The difficulty with this site is that it asks for several kinds of chemistry at once. The target is a DUF3850 domain-containing protein from Bacillota, and the surface in question mixes exposed strands with loops. Greasy and aromatic side chains (Leu6, Ile39, Tyr51, Phe53, Leu59, Tyr86, Val88) sit among charged ones: Glu3, Glu41, Asp85 and Asp103 are acidic, Lys7 and Arg30 basic. A binder has to cover the greasy part without burying a charge that has no partner. The binder here is a nanobody, which reaches its target mainly through three loops, CDR1, CDR2 and CDR3.

Everything below, structures and outcomes alike, was computed by a structure prediction model, and none of it has been tested at the bench.

Target sequence: MKEHSLKLRQPYYADVESGKKTFEIRKADRNYEVGDVLILEEVECANDLSYRFTGRNLLRRIVYITDFMQRAGYVVLGLEPYCDDYNVGSESLTTVDEVTAYDPHVDKV

Starting nanobody: DVQLVESGGGLVQPGGSLRLSCAASGDIFYIPTMGWYRQAPGKQRELVATILSGGLRRYADSVKGRFTISRDNAKNTVYLQMNSLRPEDTAVYYCNARVYNYDDTLGDYWGQGTLVTVSS

Numbering runs straight along each chain, so it will not always match the usual antibody schemes. The starting nanobody had no trustworthy predicted placement on the target, so its contacts can't be listed. It was the first template, and each design below is compared with the template of the moment.

The first design put leucine in place of Tyr30 in CDR1 and asparagine in place of Arg98 in CDR3. Predicted binding to the target was impaired. Neither residue had a dependable placement before or after, so no contact explains the drop. The pair removed an aromatic ring and a positive charge, and either loss might have mattered. The template stayed as it was.

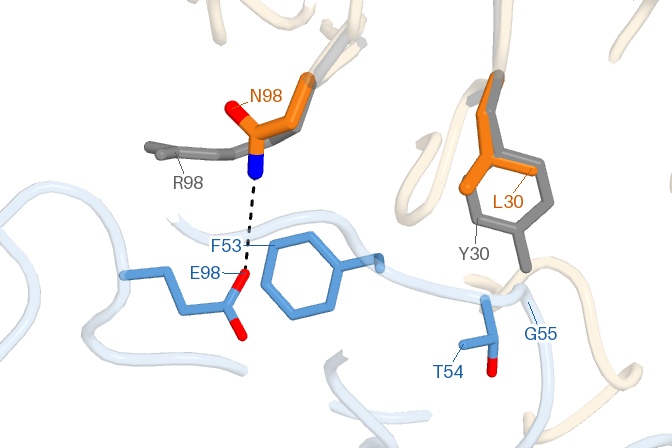
Leucine in place of Tyr30 and asparagine in place of Arg98, with the old binder (gray side chains) laid onto the new pose (orange side chains) and the target's Phe53, Thr54, Gly55 and Glu98 in blue. Throughout, dashed lines are the polar contacts of just the one model drawn; the text counts only contacts that most of the models share.

Next came threonine in place of Leu52 in CDR2, together with proline in place of Arg98. Carrying both, the binder was probably weaker than the template, according to the model. Again there was no reliable pose on either side of the change. Threonine is smaller and more polar than leucine, which may suit a greasy surface less well, but the proline could equally be to blame. Neither mutation was kept.

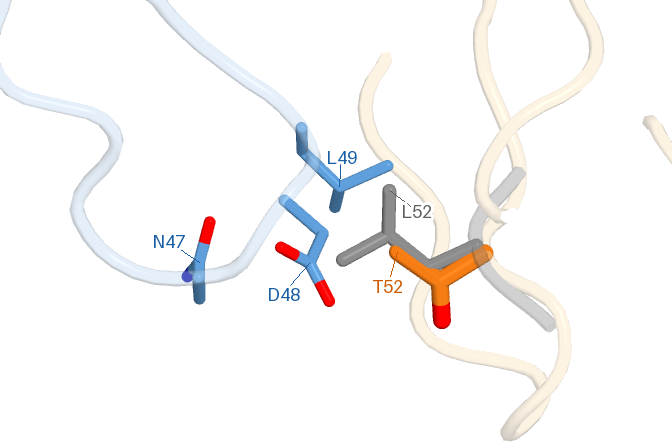
Threonine in place of Leu52, with the old binder laid onto the new pose and the target's Asn47, Asp48 and Leu49 drawn.

The third design carried asparagine in place of Ser53 in CDR2 and methionine in place of Leu106 in CDR3. The predicted outcome was no real change in affinity. Both swaps are mild, one polar for polar and the other greasy for greasy, which may be why little moved. The contacts can't confirm that, since neither residue was placed with confidence. The template was unchanged.

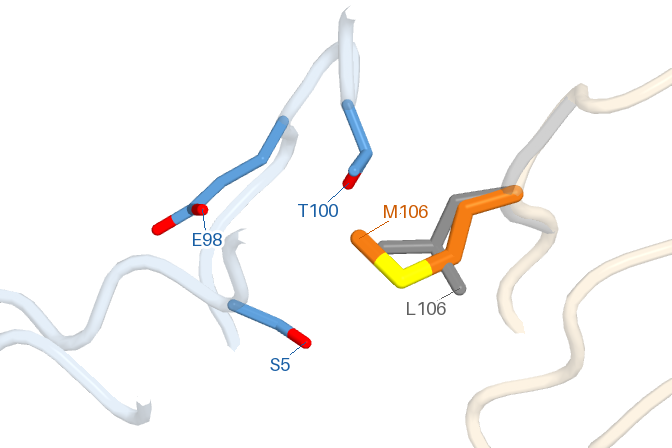
Methionine in place of Leu106, with the old binder laid onto the new pose and the target's Ser5, Glu98 and Thr100 drawn.

Then isoleucine in place of Tyr59, at the end of CDR2, was paired with lysine in place of Tyr100 in CDR3. For binding to the target, the pair was predicted to be detrimental. Two aromatic rings went at once, a plausible cost on a site with aromatic residues of its own, though no dependable contacts show what either ring had been doing. The template carried on without them.

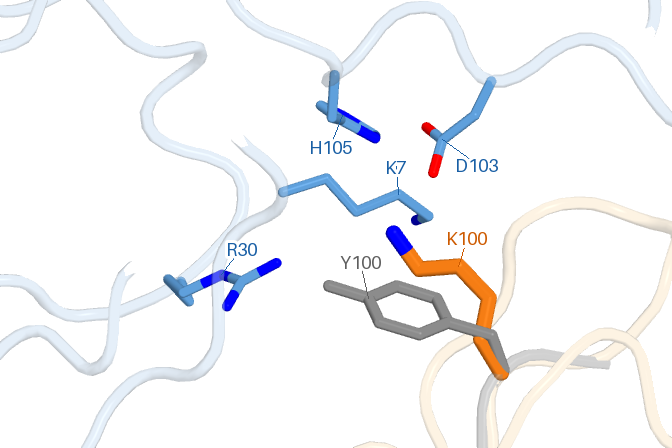
Lysine in place of Tyr100, with the old binder laid onto the new pose and the target's Lys7, Arg30, Asp103 and His105 drawn.

Glycine in place of Pro32 in CDR1 was tried with phenylalanine in place of Leu106. Predicted binding was impaired. Glycine takes away proline's bulk and phenylalanine adds a larger ring, so either could have disturbed the fit. With no settled pose to consult, that remains a guess, and both were dropped.

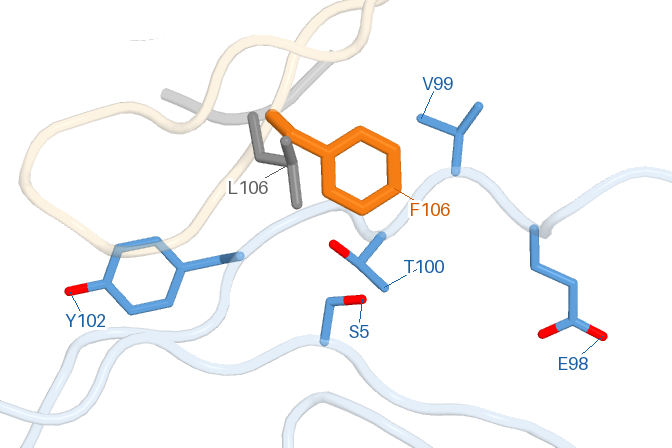
Phenylalanine in place of Leu106, with the target's Ser5, Glu98, Val99, Thr100 and Tyr102 drawn.

In CDR2, serine in place of Thr50 was combined with tryptophan in place of Leu56. The binder was probably no different from the template, as far as the model could tell. This time the new side chains did have readable contacts: Ser50 hydrogen-bonded to the target's Tyr86, and Trp56 lay against the target's Leu59, Tyr86, Asn87 and Val88. Those contacts look attractive, yet they brought no predicted gain, and nothing in them says why. The template stayed.

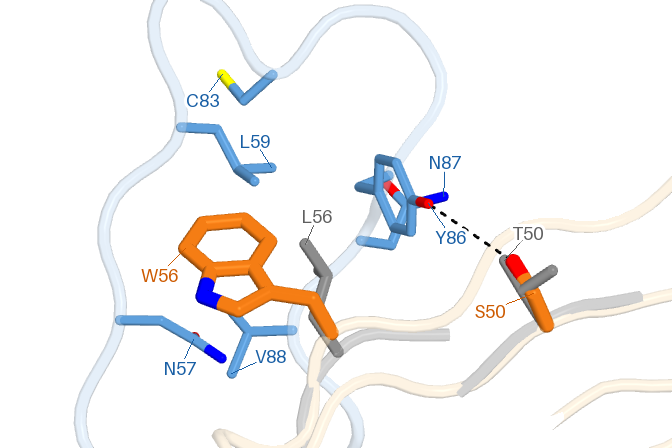
Tryptophan in place of Leu56 and serine in place of Thr50, with the old binder laid onto the new pose and the target's Asn57, Leu59, Cys83, Tyr86, Asn87 and Val88 drawn.

Glutamate in place of Pro32 went in alongside glutamine in place of Arg98. The predicted outcome was a loss of affinity. The two together made the binder more negative, which may sit badly near the target's acidic residues, but no contact could be read with confidence. Neither was carried forward.

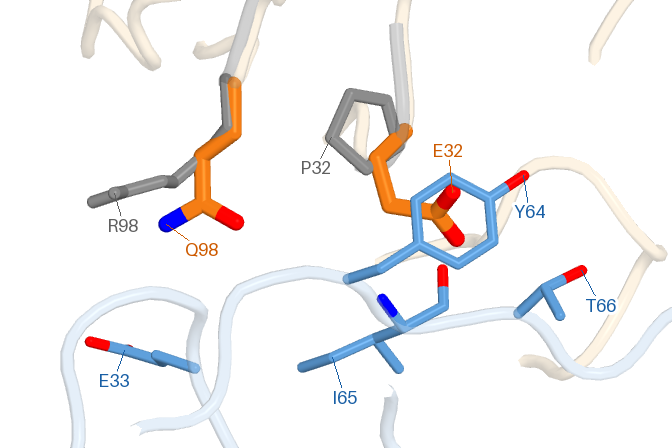
Glutamate in place of Pro32 and glutamine in place of Arg98, with the old binder laid onto the new pose and the target's Glu33, Tyr64, Ile65 and Thr66 drawn.

Threonine in place of Gly54 in CDR2 was paired with tryptophan in place of Arg98. This combination was predicted to be detrimental. Both side chains are bulkier or less flexible than what they replaced, and crowding is one possibility. The model gave no firm placement to check it against, and the template was kept.

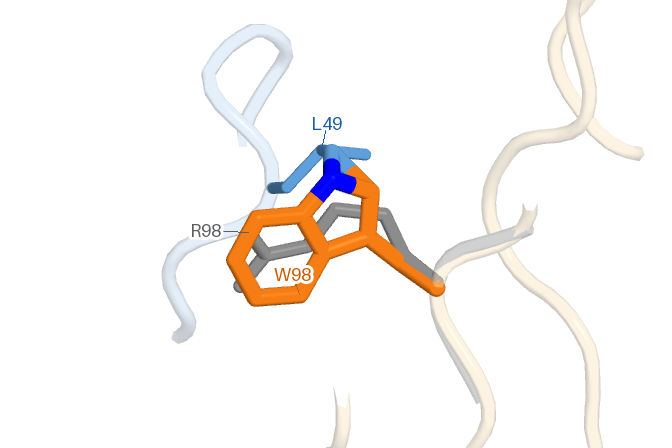
Tryptophan in place of Arg98, with the old binder laid onto the new pose and the target's Leu49 drawn.

Lysine in place of Tyr100 came back, now with arginine in place of Asp104, also in CDR3. Predicted binding was again impaired. That is the second poor result for a design with Lys100, which fits the idea that a ring is preferred there, but Asp104 had also swapped its negative charge for a positive one. The contacts were unresolved, and the template held.

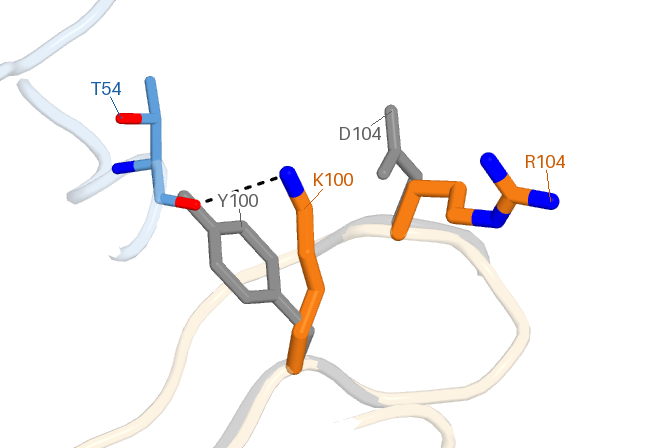
Lysine in place of Tyr100 and arginine in place of Asp104, with the old binder laid onto the new pose and the target's Thr54 drawn.

Two CDR2 mutations followed: methionine in place of Ser53 and tyrosine in place of Arg57. The binder was probably much stronger than the template, by the model's reckoning. Met53 rested on the target's Gly55, and its backbone hydrogen-bonded to the target's Asn57. Tyr57 made a backbone-to-backbone hydrogen bond with the target's Asn87 and covered Asn87, Val88 and Gly89. The likely benefit is greasy and aromatic surface next to backbone pairing, though the two mutations can't be separated. Both joined the template.

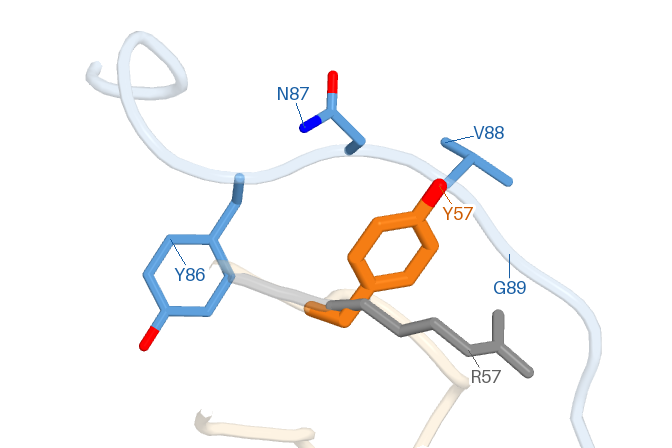
Tyrosine in place of Arg57, with the old binder laid onto the new pose and the target's Tyr86, Asn87, Val88 and Gly89 drawn.

On that template, glutamate replaced Gly55 in CDR2 and tryptophan replaced Tyr100. The predicted outcome was a gain in affinity. Tyr100 had hydrogen-bonded to the backbone of the target's Ser5 and touched Lys7 and Phe53; Trp100 covered Ser5, Leu6, Lys7, Glu41 and Phe53. Gly55 gave up backbone hydrogen bonds to the target's Gly89 and Glu91, and Glu55 lay against Ser92 instead. The whole pose shifted, and the binder's Arg98 gained a salt bridge with the target's Glu3. The larger aromatic surface at 100 is a reasonable explanation, but not an isolated one. Both mutations were kept.

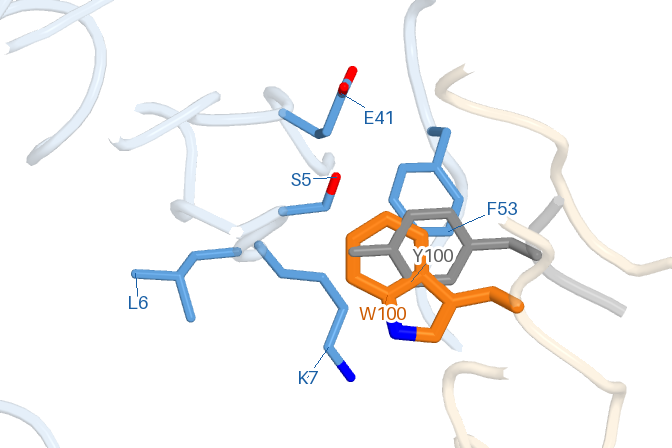
Tryptophan in place of Tyr100, with the target's Ser5, Leu6, Lys7, Glu41 and Phe53 drawn.

Arginine then took the place of Leu56, and isoleucine the place of Arg98. For binding to the target, the pair was predicted to be beneficial. Leu56 had only lain against Val88. Arg56 hydrogen-bonded to both the backbone and the side chain of the target's Asn57 while covering Leu59 and Val88. Ile98 gave up the salt bridge with Glu3 and a hydrogen bond to Ser5, keeping only a light touch on Ser5. The new polar contacts at 56 may have outweighed that loss. Both mutations entered the template.

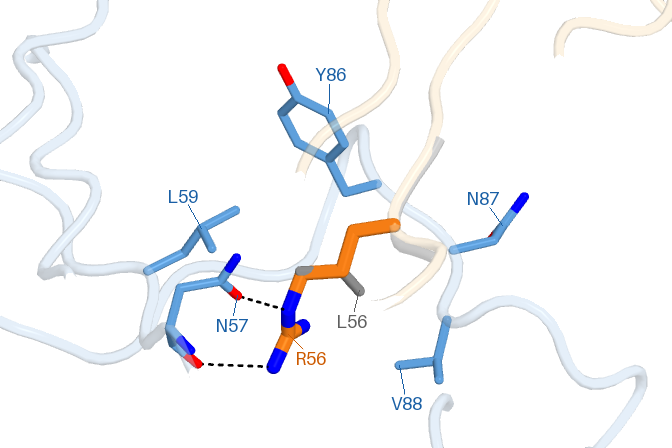
Arginine in place of Leu56, with the target's Asn57, Leu59, Tyr86, Asn87 and Val88 drawn.

Tyrosine in place of Gly54 was tested with valine in place of Arg56. Predicted binding was severely impaired. Tyr54 did find contacts, resting on the target's Gly55 and Val96, with a backbone hydrogen bond to Thr94. Val56, however, lost both hydrogen bonds to Asn57 and only grazed Glu91 and Ser92. The pose moved, and the binder's Thr50 and Leu52 came away from Tyr86, Leu52 also from Leu59. Valine can't replace arginine's side-chain hydrogen bonds, which probably contributed. The template stayed put.

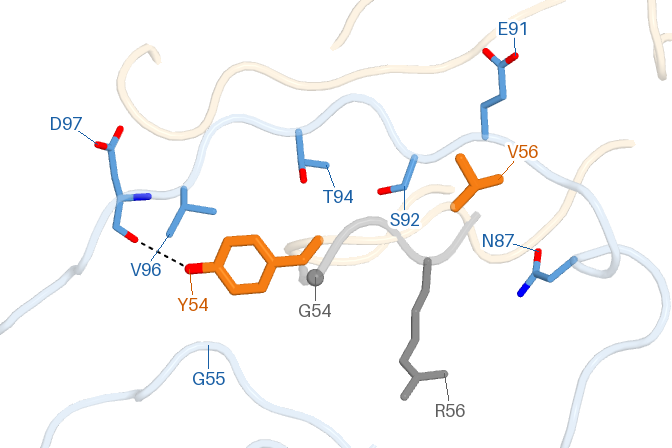
Valine in place of Arg56 and tyrosine in place of Gly54, with the old binder laid onto the new pose and the target's Gly55, Asn87, Glu91, Ser92, Thr94, Val96 and Asp97 drawn.

Lysine in place of Arg56 was combined with serine in place of Tyr57. The binder was probably stronger than the template, the model suggested. Lys56 kept the hydrogen bonds to the target's Asn57, backbone and side chain, and still covered Val88. Ser57 lost the tyrosine's contact with the Asn87 side of the target but kept the backbone-to-backbone hydrogen bond there. The binder's Arg58 lost a salt bridge with Asp85. Those contacts show what was preserved rather than why the prediction improved. Both mutations were carried forward.

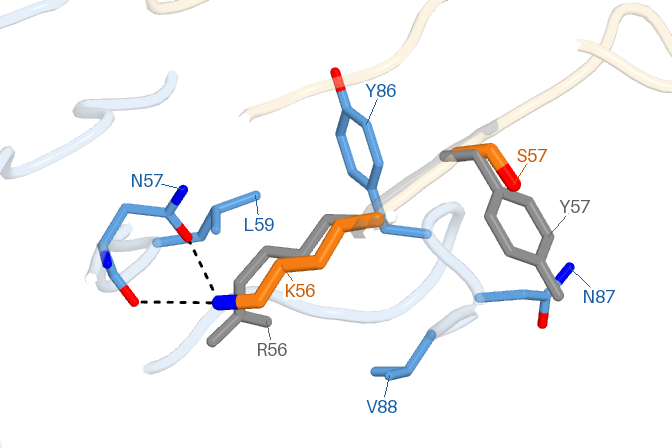
Lysine in place of Arg56 and serine in place of Tyr57, with the old binder laid onto the new pose and the target's Asn57, Leu59, Tyr86, Asn87 and Val88 drawn.

Next, tyrosine replaced Phe29 in CDR1 and also Asp104 in CDR3. The predicted outcome was a large loss of affinity. Phe29 had covered the target's Tyr51, Phe53 and Val99; Tyr29 kept only Phe53 and added a hydrogen bond to the backbone of Tyr51. Asp104 had held a salt bridge with Lys7 and a hydrogen bond to Tyr51, despite sitting near the like-charged Asp103. Tyr104 merely lay against Tyr51. Losing the negative charge that paired with Lys7 is a likely part of the cost, though the pose also shifted. The template was left alone.

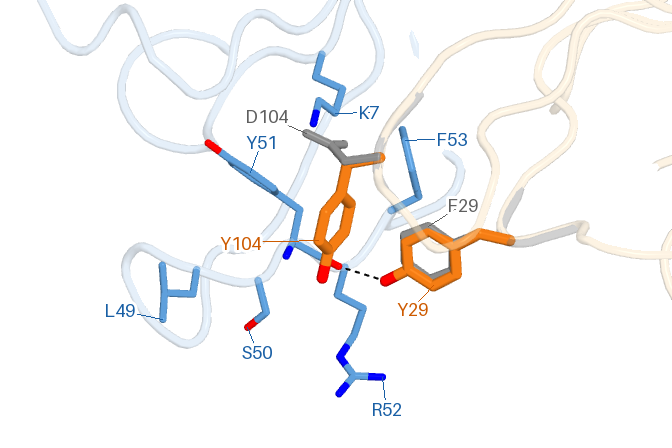
Tyrosine in place of Asp104 and tyrosine in place of Phe29, with the old binder laid onto the new pose and the target's Lys7, Leu49, Ser50, Tyr51, Arg52 and Phe53 drawn.

Finally, asparagine replaced both Lys56 and Leu106. The pair was predicted to be strongly detrimental. Lys56 had its hydrogen bonds to the target's Asn57, while Leu106 only brushed Ser5 and Arg30. With asparagine at both positions, neither residue had a dependable placement any more. Asparagine is shorter than lysine and uncharged, which may be why it did not stand in for it, but the change at 106 was made at the same time. Neither was kept.

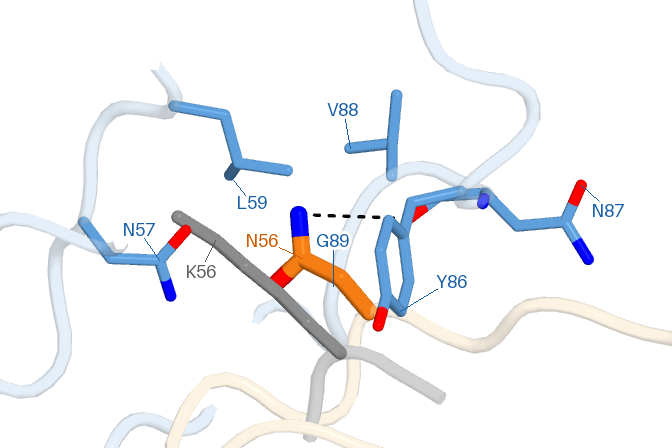
Asparagine in place of Lys56, with the target's Asn57, Leu59, Tyr86, Asn87, Val88 and Gly89 drawn.

The best design overall was therefore the template with lysine at 56 and serine at 57, which also carried Met53, Glu55, Ile98 and Trp100. It was predicted to be far better than the starting nanobody, with a confidently modelled interface.

Final nanobody: DVQLVESGGGLVQPGGSLRLSCAASGDIFYIPTMGWYRQAPGKQRELVATILMGEKSRYADSVKGRFTISRDNAKNTVYLQMNSLRPEDTAVYYCNAIVWNYDDTLGDYWGQGTLVTVSS

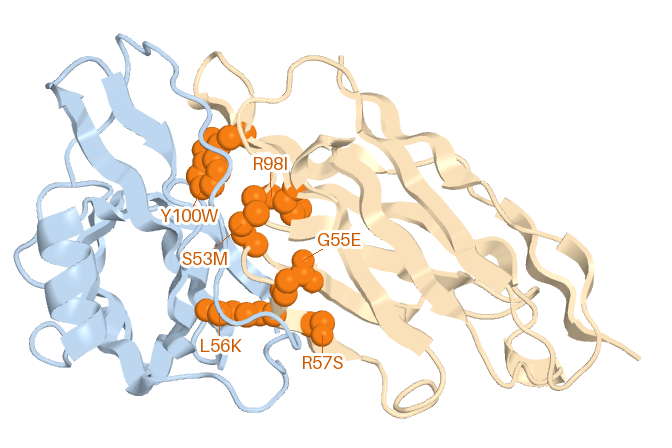
The whole final complex, with the target in pale blue, the binder in pale orange, and the side chains that differ from the start shown as orange spheres.

As for what this target wants, the predictions favor a broad aromatic side chain at binder position 100, over the target's Ser5, Leu6, Lys7, Glu41 and Phe53. Tryptophan was in the better design, and both designs with lysine there did worse, though always with a partner mutation. Position 56 seems to want a long, positively charged side chain that can hydrogen-bond to the target's Asn57 and still cover Val88: arginine and lysine appeared in improved designs, valine and asparagine in much poorer ones. At 104, keep the aspartate that pairs with Lys7; arginine and tyrosine both came with losses.

Greasy residues at 29 and 52 cover the target's Tyr51, Phe53 and Val99, and its Ile39, Leu59 and Tyr86, and their more polar replacements were in weaker designs. Tyr30 and Pro32 are also best left alone on this evidence, as is Gly54, where both threonine and tyrosine came with losses. At 106, leucine or methionine looks safe, phenylalanine and asparagine less so. Position 57 works mainly through its backbone link to Asn87, so a small serine was tolerated. Position 98 stays unclear: four replacements for its arginine accompanied losses, yet isoleucine arrived in an improved design. Because the mutations came in pairs, treat each of these as a lead to test one change at a time.